Shaping a nanobody against a Bradyrhizobium oxidoreductase

The target is an NAD(P)-dependent oxidoreductase of the SDR family from Bradyrhizobium, and the sequence used here may be just one domain of it.

Target sequence: MNDRFKDKVIIVTGAGNGIGAAAARRFHGEGAIVVLNGRREFKLAEVGAELGTDRCMIRSGDVSIAEDVESLVANVVQRFGRIDILVN

The binder is a 115-residue nanobody, numbered sequentially rather than by an antibody scheme.

Starting design: EVQLVESGGGLVQAGESLRLSCAASGSISSAQLVGWYRQPPGKQREGVAAIAKDDSRFYAESVKGRFAISKANAKNTVYLQMNSLRPEDTAVYYCKVRKSRKSYWGQGTQVTVSS

Modelled complex:
Amino acid sequence: MNDRFKDKVIIVTGAGNGIGAAAARRFHGEGAIVVLNGRREFKLAEVGAELGTDRCMIRSGDVSIAEDVESLVANVVQRFGRIDILVN
Amino acid sequence: EVQLVESGGGLVQAGESLRLSCAASGSISSAQLVGWYRQPPGKQREGVAAIAKDDSRFYAESVKGRFAISKANAKNTVYLQMNSLRPEDTAVYYCKVRKSRKSYWGQGTQVTVSS
Repeated sequence: MNDRFKDKVIIVTGAGNGIGAAAARRFHGEGAIVVLNGRREFKLAEVGAELGTDRCMIRSGDVSIAEDVESLVANVVQRFGRIDILVN
Repeated sequence: EVQLVESGGGLVQAGESLRLSCAASGSISSAQLVGWYRQPPGKQREGVAAIAKDDSRFYAESVKGRFAISKANAKNTVYLQMNSLRPEDTAVYYCKVRKSRKSYWGQGTQVTVSS
């Protein structure tokens, strides 16, 4: 069960609130590397502290802005080498 | 158990600055999150600023560019520098430390900003 998403790199948008935060917790608990993305960086920091430092990355930004999306993708690929799933 | 004591609150005029301090009874260097929250009159408590274990800093949008969080691990102290204060910043400010999967809160310090 904790292997379901092992080694998968999952970007969760809106990860600072209810549904997005719940999805991030679930993927992380099932072995994923979870990238927490959203506009409210303080909320992302709270979710990240709950998950701990392993297999977690925080990248605040607005996915409607092209520069933010480009930066998000570049940093995730630089750190983890891949992106497997994007959850909106 | 970690005890937290805030200080530095007071009454100031809009546009002025304050610096809050939070003294912890134990080490904060290993905390997953240290930060400041505030409760405006008649409203729910809200996050203001935080430092994660990797020293990354995060802010609420309403304070970004005006407030700066810092910490001194050797002194077990967290600071909040509040510049360009506005009446809507009026609140009780609370220090929080999340450590060992537990959250510890201070008793709060009042900040009142008059227009």

The site centers on a helical stretch of the target, where Glu41, Glu46 and Glu50 are interspersed with hydrophobic Phe42, Ala45 and Ala49. Nearby are Ile58 on a strand, and Arg39 and Thr53 in loops. All structures and binding effects here come from evaluating computer models, not from measurement. Each step alters the binder and is compared with the reference, the best design so far.

The first step pairs p.Phe58Trp in CDR2 with p.Arg101Tyr in CDR3, and the predicted interaction is far weaker than the starting design's. Phe58 lies against the target's Glu41, Ala45 and Ile58, while Arg101 only grazes Glu50. The variant has no reliable pose. Tryptophan may be too bulky, but either change could be responsible.

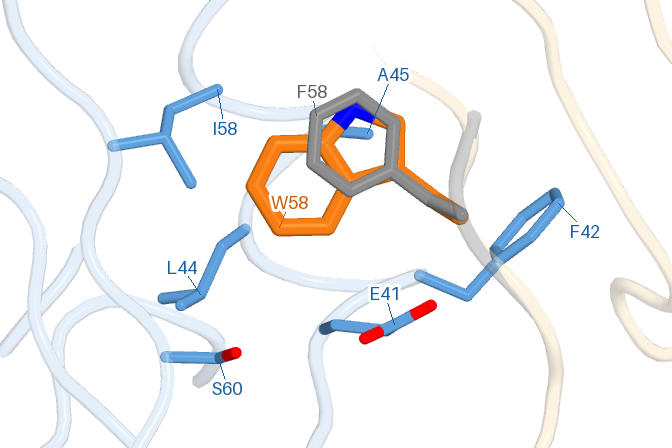
p.Phe58Trp overlaid on the earlier pose near the target's Glu41, Ala45 and Ile58, with the old side chain gray, the new one orange and target residues blue. In every panel, a dashed line is a polar contact in that particular model; the text goes by what most predictions agree on, which may be fewer bonds.

Next come p.Phe58Tyr and p.Arg101Lys, whose joint effect on predicted binding is favorable. Tyrosine keeps an aromatic ring against the same target residues, and Lys101 makes no consistent contact. The contacts explain little of the gain, but both substitutions enter the reference.

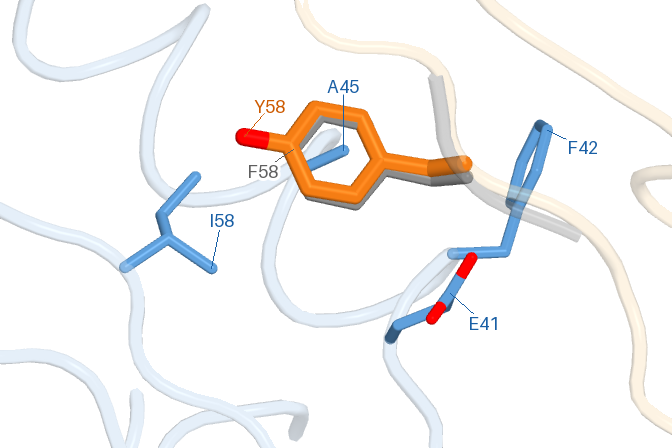
p.Phe58Tyr with the target's Glu41, Phe42, Ala45 and Ile58.

The p.Ala50Lys variant, changed in CDR2, is predicted to engage the target far less strongly than the reference. Ala50 rests against the target's Phe42, and with lysine no dependable pose emerges. A long, charged side chain probably cannot fit where a methyl group meets that ring.

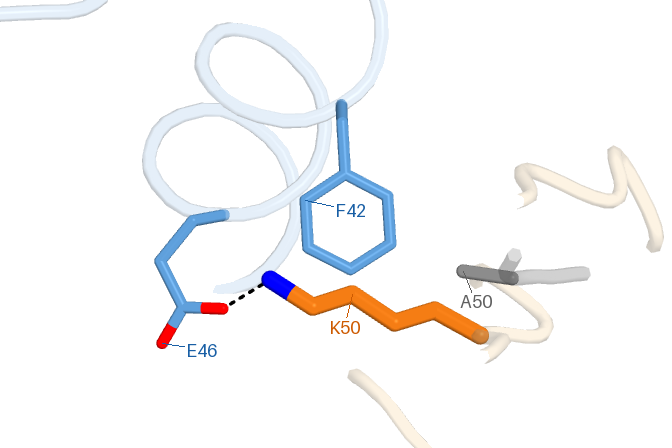
p.Ala50Lys with the target's Phe42 and Glu46.

Combining p.Leu33Ile in CDR1 with p.Tyr58Pro makes the modelled interaction far weaker. Leu33 touches the target's Ala49 in the reference, but the variant cannot be placed with confidence. Proline removes the aromatic ring and constrains the backbone, a plausible cause, although isoleucine may contribute.

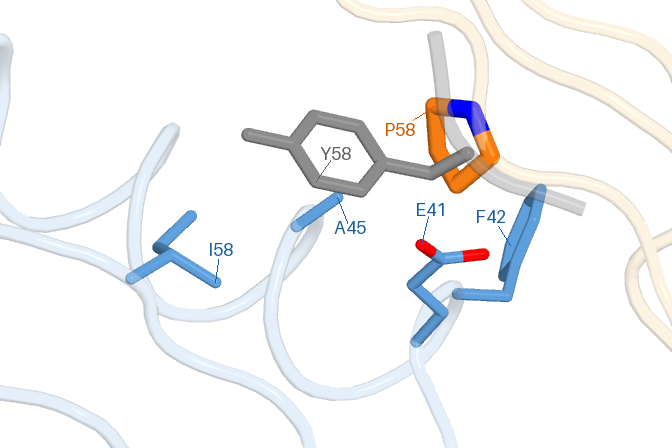
p.Tyr58Pro with the target's Glu41, Phe42, Ala45 and Ile58.

The computed effect of p.Arg98Tyr, in CDR3, is favorable. Arginine lies against the target's Ala49, whereas tyrosine covers both Ala49 and Glu50, and the binder's Leu33 now reaches Ala45. A flat ring seems to suit this part of the helix better than a flexible, charged chain, despite the acidic surroundings. Tyr98 is carried forward.

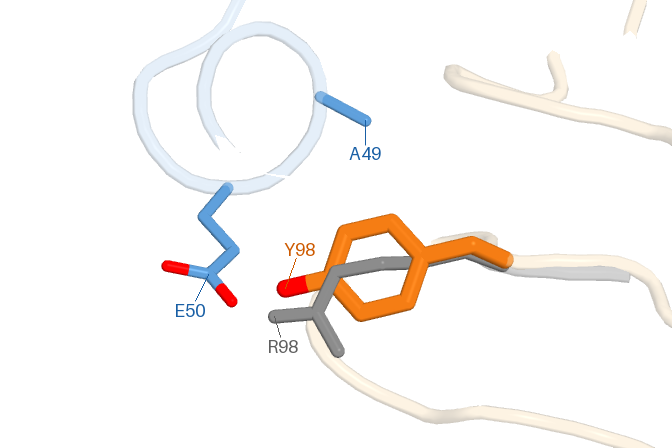
p.Arg98Tyr with the target's Ala49 and Glu50.

With p.Leu33Ser and p.Tyr58Arg, the binder is expected to engage far less strongly than the reference. Leu33 by now spans the target's Ala45, Glu46 and Ala49, so two nonpolar contact surfaces give way to polar ones at once. No convincing pose remains, and this step cannot apportion the loss.

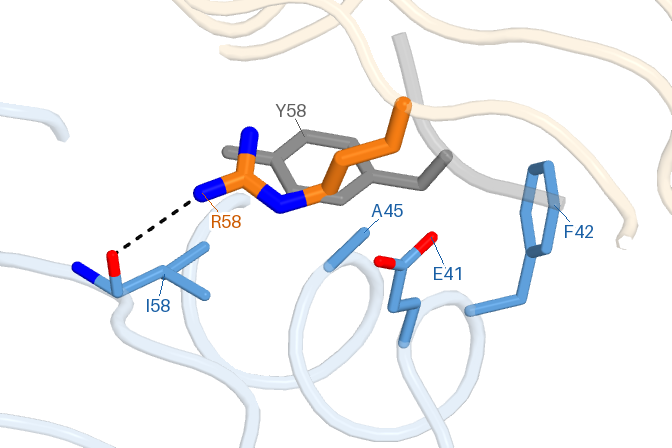
p.Tyr58Arg with the target's Glu41, Phe42, Ala45 and Ile58.

Relative to the reference, p.Lys53Ala in CDR2 makes the predicted interaction neither stronger nor weaker. Both side chains merely brush the target's Thr53, suggesting that the lysine's length and charge add little. The reference stays as it is.

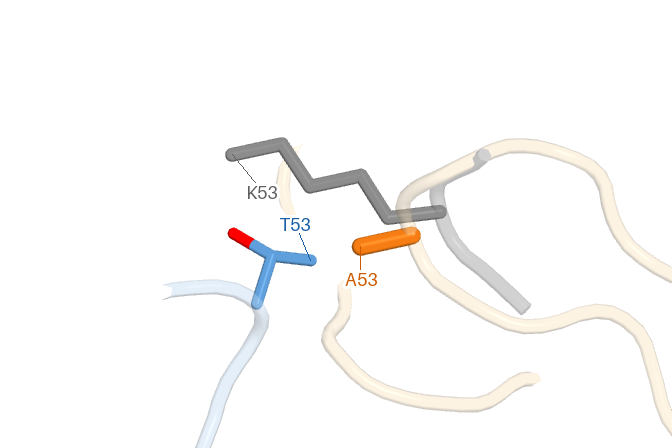
p.Lys53Ala with the target's Thr53.

The modelled effect of p.Tyr58Phe is neutral. Phenylalanine meets the target's Glu41, Ala45 and Ile58 just as tyrosine does, so the hydroxyl appears dispensable. That also cautions against crediting tyrosine alone for the second step's gain. The reference keeps Tyr58.

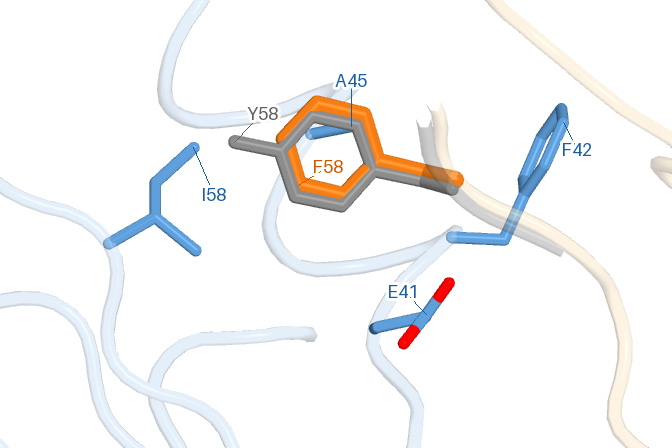
p.Tyr58Phe with the target's Glu41, Phe42, Ala45 and Ile58.

A variant carrying only p.Tyr58Arg is predicted to engage far less strongly than the reference. Arginine forms a salt bridge with the target's Glu41 and still touches Ile58, but leaves Ala45. The binder's Lys96 gains a salt bridge to Glu46, while Tyr98 abandons Ala49 to lie against Glu46 and hydrogen bond to Glu50. Glu41 also loses its backbone hydrogen bond with the binder's Tyr59 and its salt bridge with Lys64. The new charge pairs apparently cannot repay the loss of those links and of cover over the alanines.

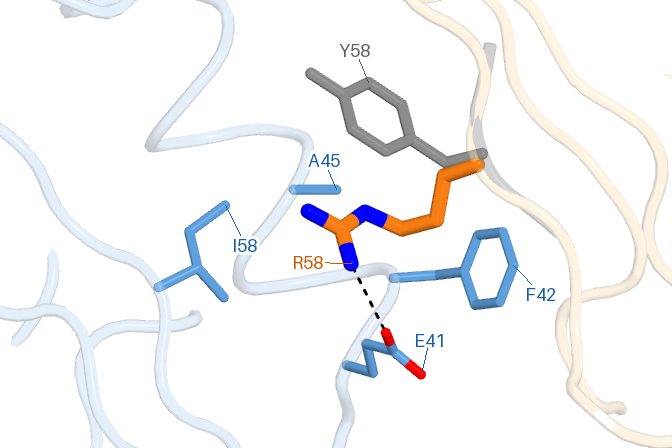
p.Tyr58Arg, with the old binder overlaid on the new pose, beside the target's Glu41, Phe42, Ala45 and Ile58.

Together, p.Ala50Gln and p.Tyr58Phe make the computed interaction far weaker. The reference's contacts with Phe42 and the patch around Ala45 give way to an uncertain pose. Because p.Tyr58Phe alone is neutral, glutamine is the likely cause. Like lysine, it probably crowds the target's Phe42.

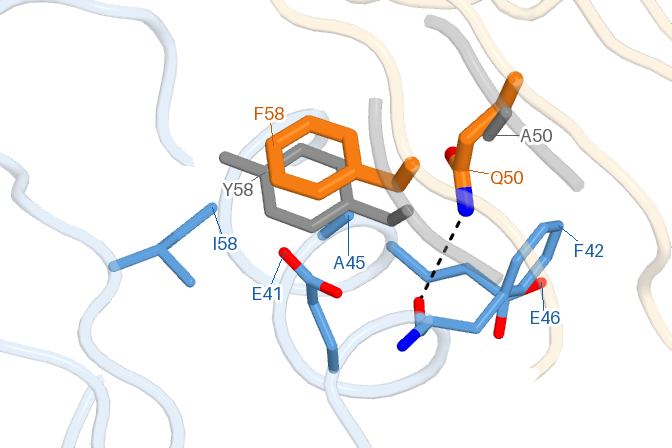
p.Ala50Gln and p.Tyr58Phe with the target's Glu41, Phe42, Ala45, Glu46 and Ile58.

The effect of p.Tyr58Glu with p.Lys101Val on predicted binding is severely detrimental. In the current reference, Lys101 hydrogen bonds to the backbone of the target's Glu50, which valine's side chain cannot do. Glutamate replaces the ring with a negative charge beside the target's Glu41, inviting repulsion. Either could matter, and there is no trustworthy pose to inspect.

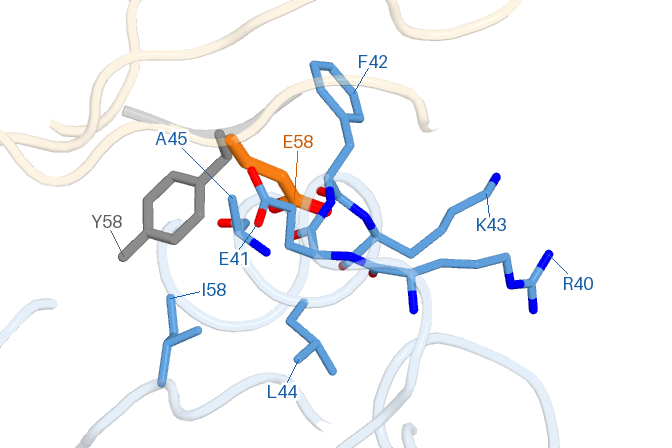
p.Tyr58Glu overlaid on the earlier pose near the target's Glu41, Phe42, Ala45 and Ile58.

The p.Lys101Gln variant is modelled as engaging about as strongly as the reference. Glutamine preserves the hydrogen bond to the backbone of the target's Glu50, so a positive charge seems unnecessary here. Lys101 stays.

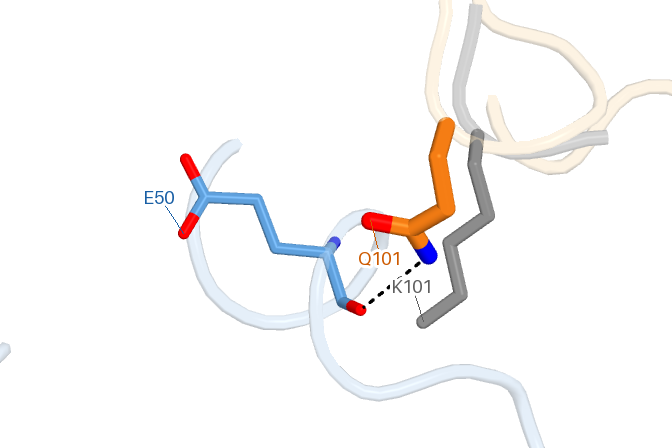
p.Lys101Gln with the target's Glu50.

Introducing p.Leu33Asp and p.Tyr98Met makes the expected interaction far weaker. Both original residues cover the target's Ala49, and the variant finds no credible pose. Aspartate brings negative charge near the target's Glu46 and methionine gives up the ring, but their effects cannot be separated.

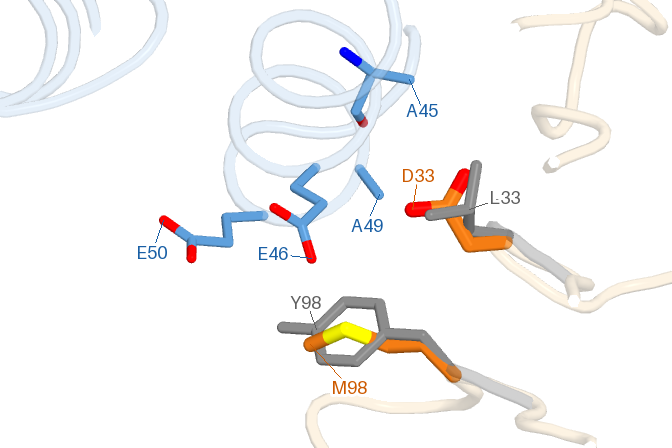
p.Leu33Asp and p.Tyr98Met overlaid on the earlier pose near the target's Ala45, Glu46, Ala49 and Glu50.

For p.Tyr58Pro with p.Lys96Arg in CDR3, the predicted effect is detrimental. Arg96 turns a glancing contact with the target's Glu46 into a salt bridge. Proline touches Glu41, Phe42 and Ala45 but misses Ile58, while the binder's Leu33 loses Glu46 and Tyr59 loses its backbone bond to Glu41. Again, a new salt bridge does not appear to offset a disturbed interface.

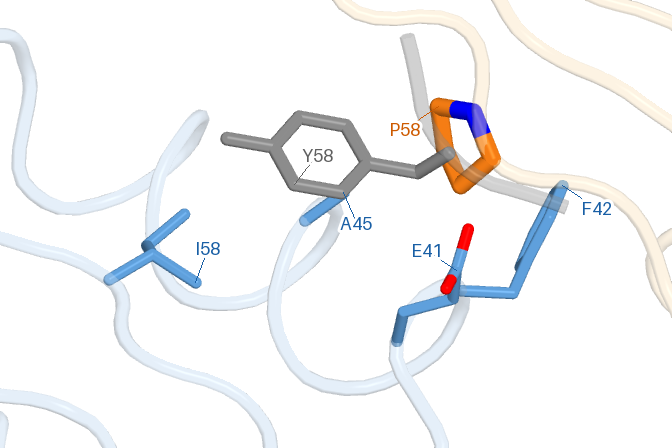
p.Tyr58Pro with the target's Glu41, Phe42, Ala45 and Ile58.

The variant with p.Ala52Leu and p.Arg57Thr, both in CDR2, is predicted to engage more strongly than the reference. Ala52 has no steady contact, but leucine reaches the target's Ala45, which Leu33 relinquishes. Residue 57 only skims Glu41 before and after, and the binder's Glu61 ends up near that same acid, a potentially repulsive pairing. Leucine's hydrophobic contact is a plausible explanation, though neither change is tested alone. Both join the reference.

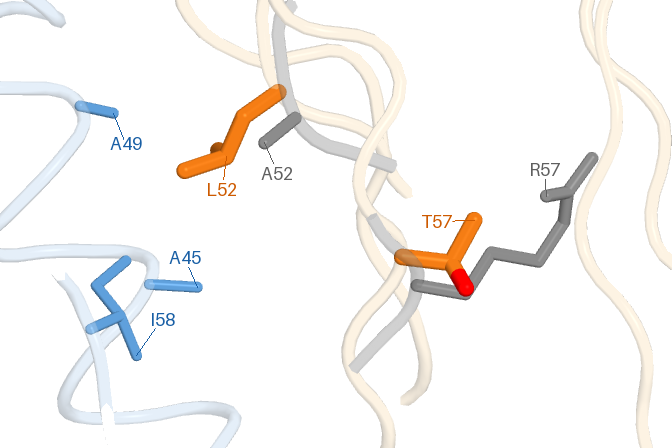
p.Ala52Leu and p.Arg57Thr with the target's Ala45, Ala49 and Ile58.

Relative to this reference, p.Leu33Gln makes the predicted interaction neither stronger nor weaker. Glutamine retains the target's Ala49 but drops Glu46. Position 33 can evidently accept a polar residue, at least with Leu52 covering Ala45. Leu33 is kept.

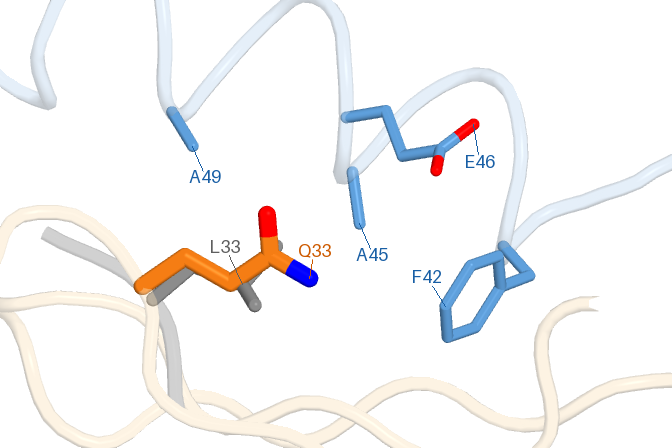
p.Leu33Gln with the target's Phe42, Ala45, Glu46 and Ala49.

The best design overall carries p.Ala52Leu, p.Arg57Thr, p.Phe58Tyr, p.Arg98Tyr and p.Arg101Lys. It has a confidently modelled interface and is predicted to bind far better than the starting design.

Final design: EVQLVESGGGLVQAGESLRLSCAASGSISSAQLVGWYRQPPGKQREGVAAILKDDSTYYAESVKGRFAISKANAKNTVYLQMNSLRPEDTAVYYCKVYKSKKSYWGQGTQVTVSS

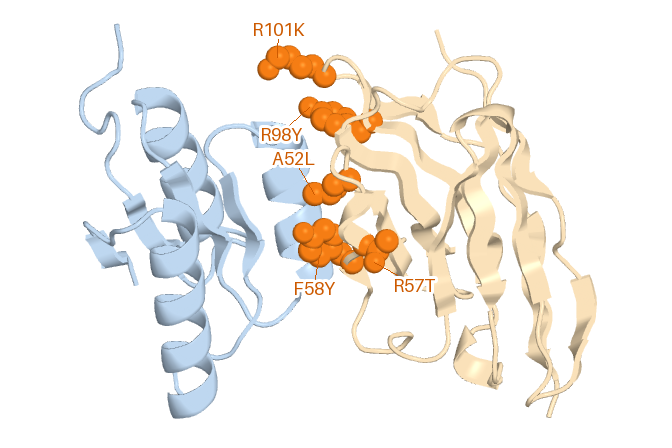
The final complex, with the target pale blue, the binder pale orange and side chains that differ from the start as orange spheres.

The predictions favor a binder that covers the nonpolar face of the target's helix. That means phenylalanine or tyrosine at binder position 58 against Glu41, Ala45 and Ile58, a small alanine at 50 against Phe42, and tyrosine at 98 over Ala49, alongside Gln32 and Leu33. Leucine at 52, over Ala45, is favored in combination with Thr57. The best model also retains the binder's Tyr37 against Phe42 and hydrogen bonded to Glu46, and Tyr59 and Lys64 holding Glu41, though none of these is varied.

There is more latitude at binder positions 33 and 101, which accept glutamine, and at 53, which accepts alanine. The predictions argue against long polar side chains at 50, against giving up phenylalanine or tyrosine at 58, and against trading close packing for salt bridges simply because the site is acidic.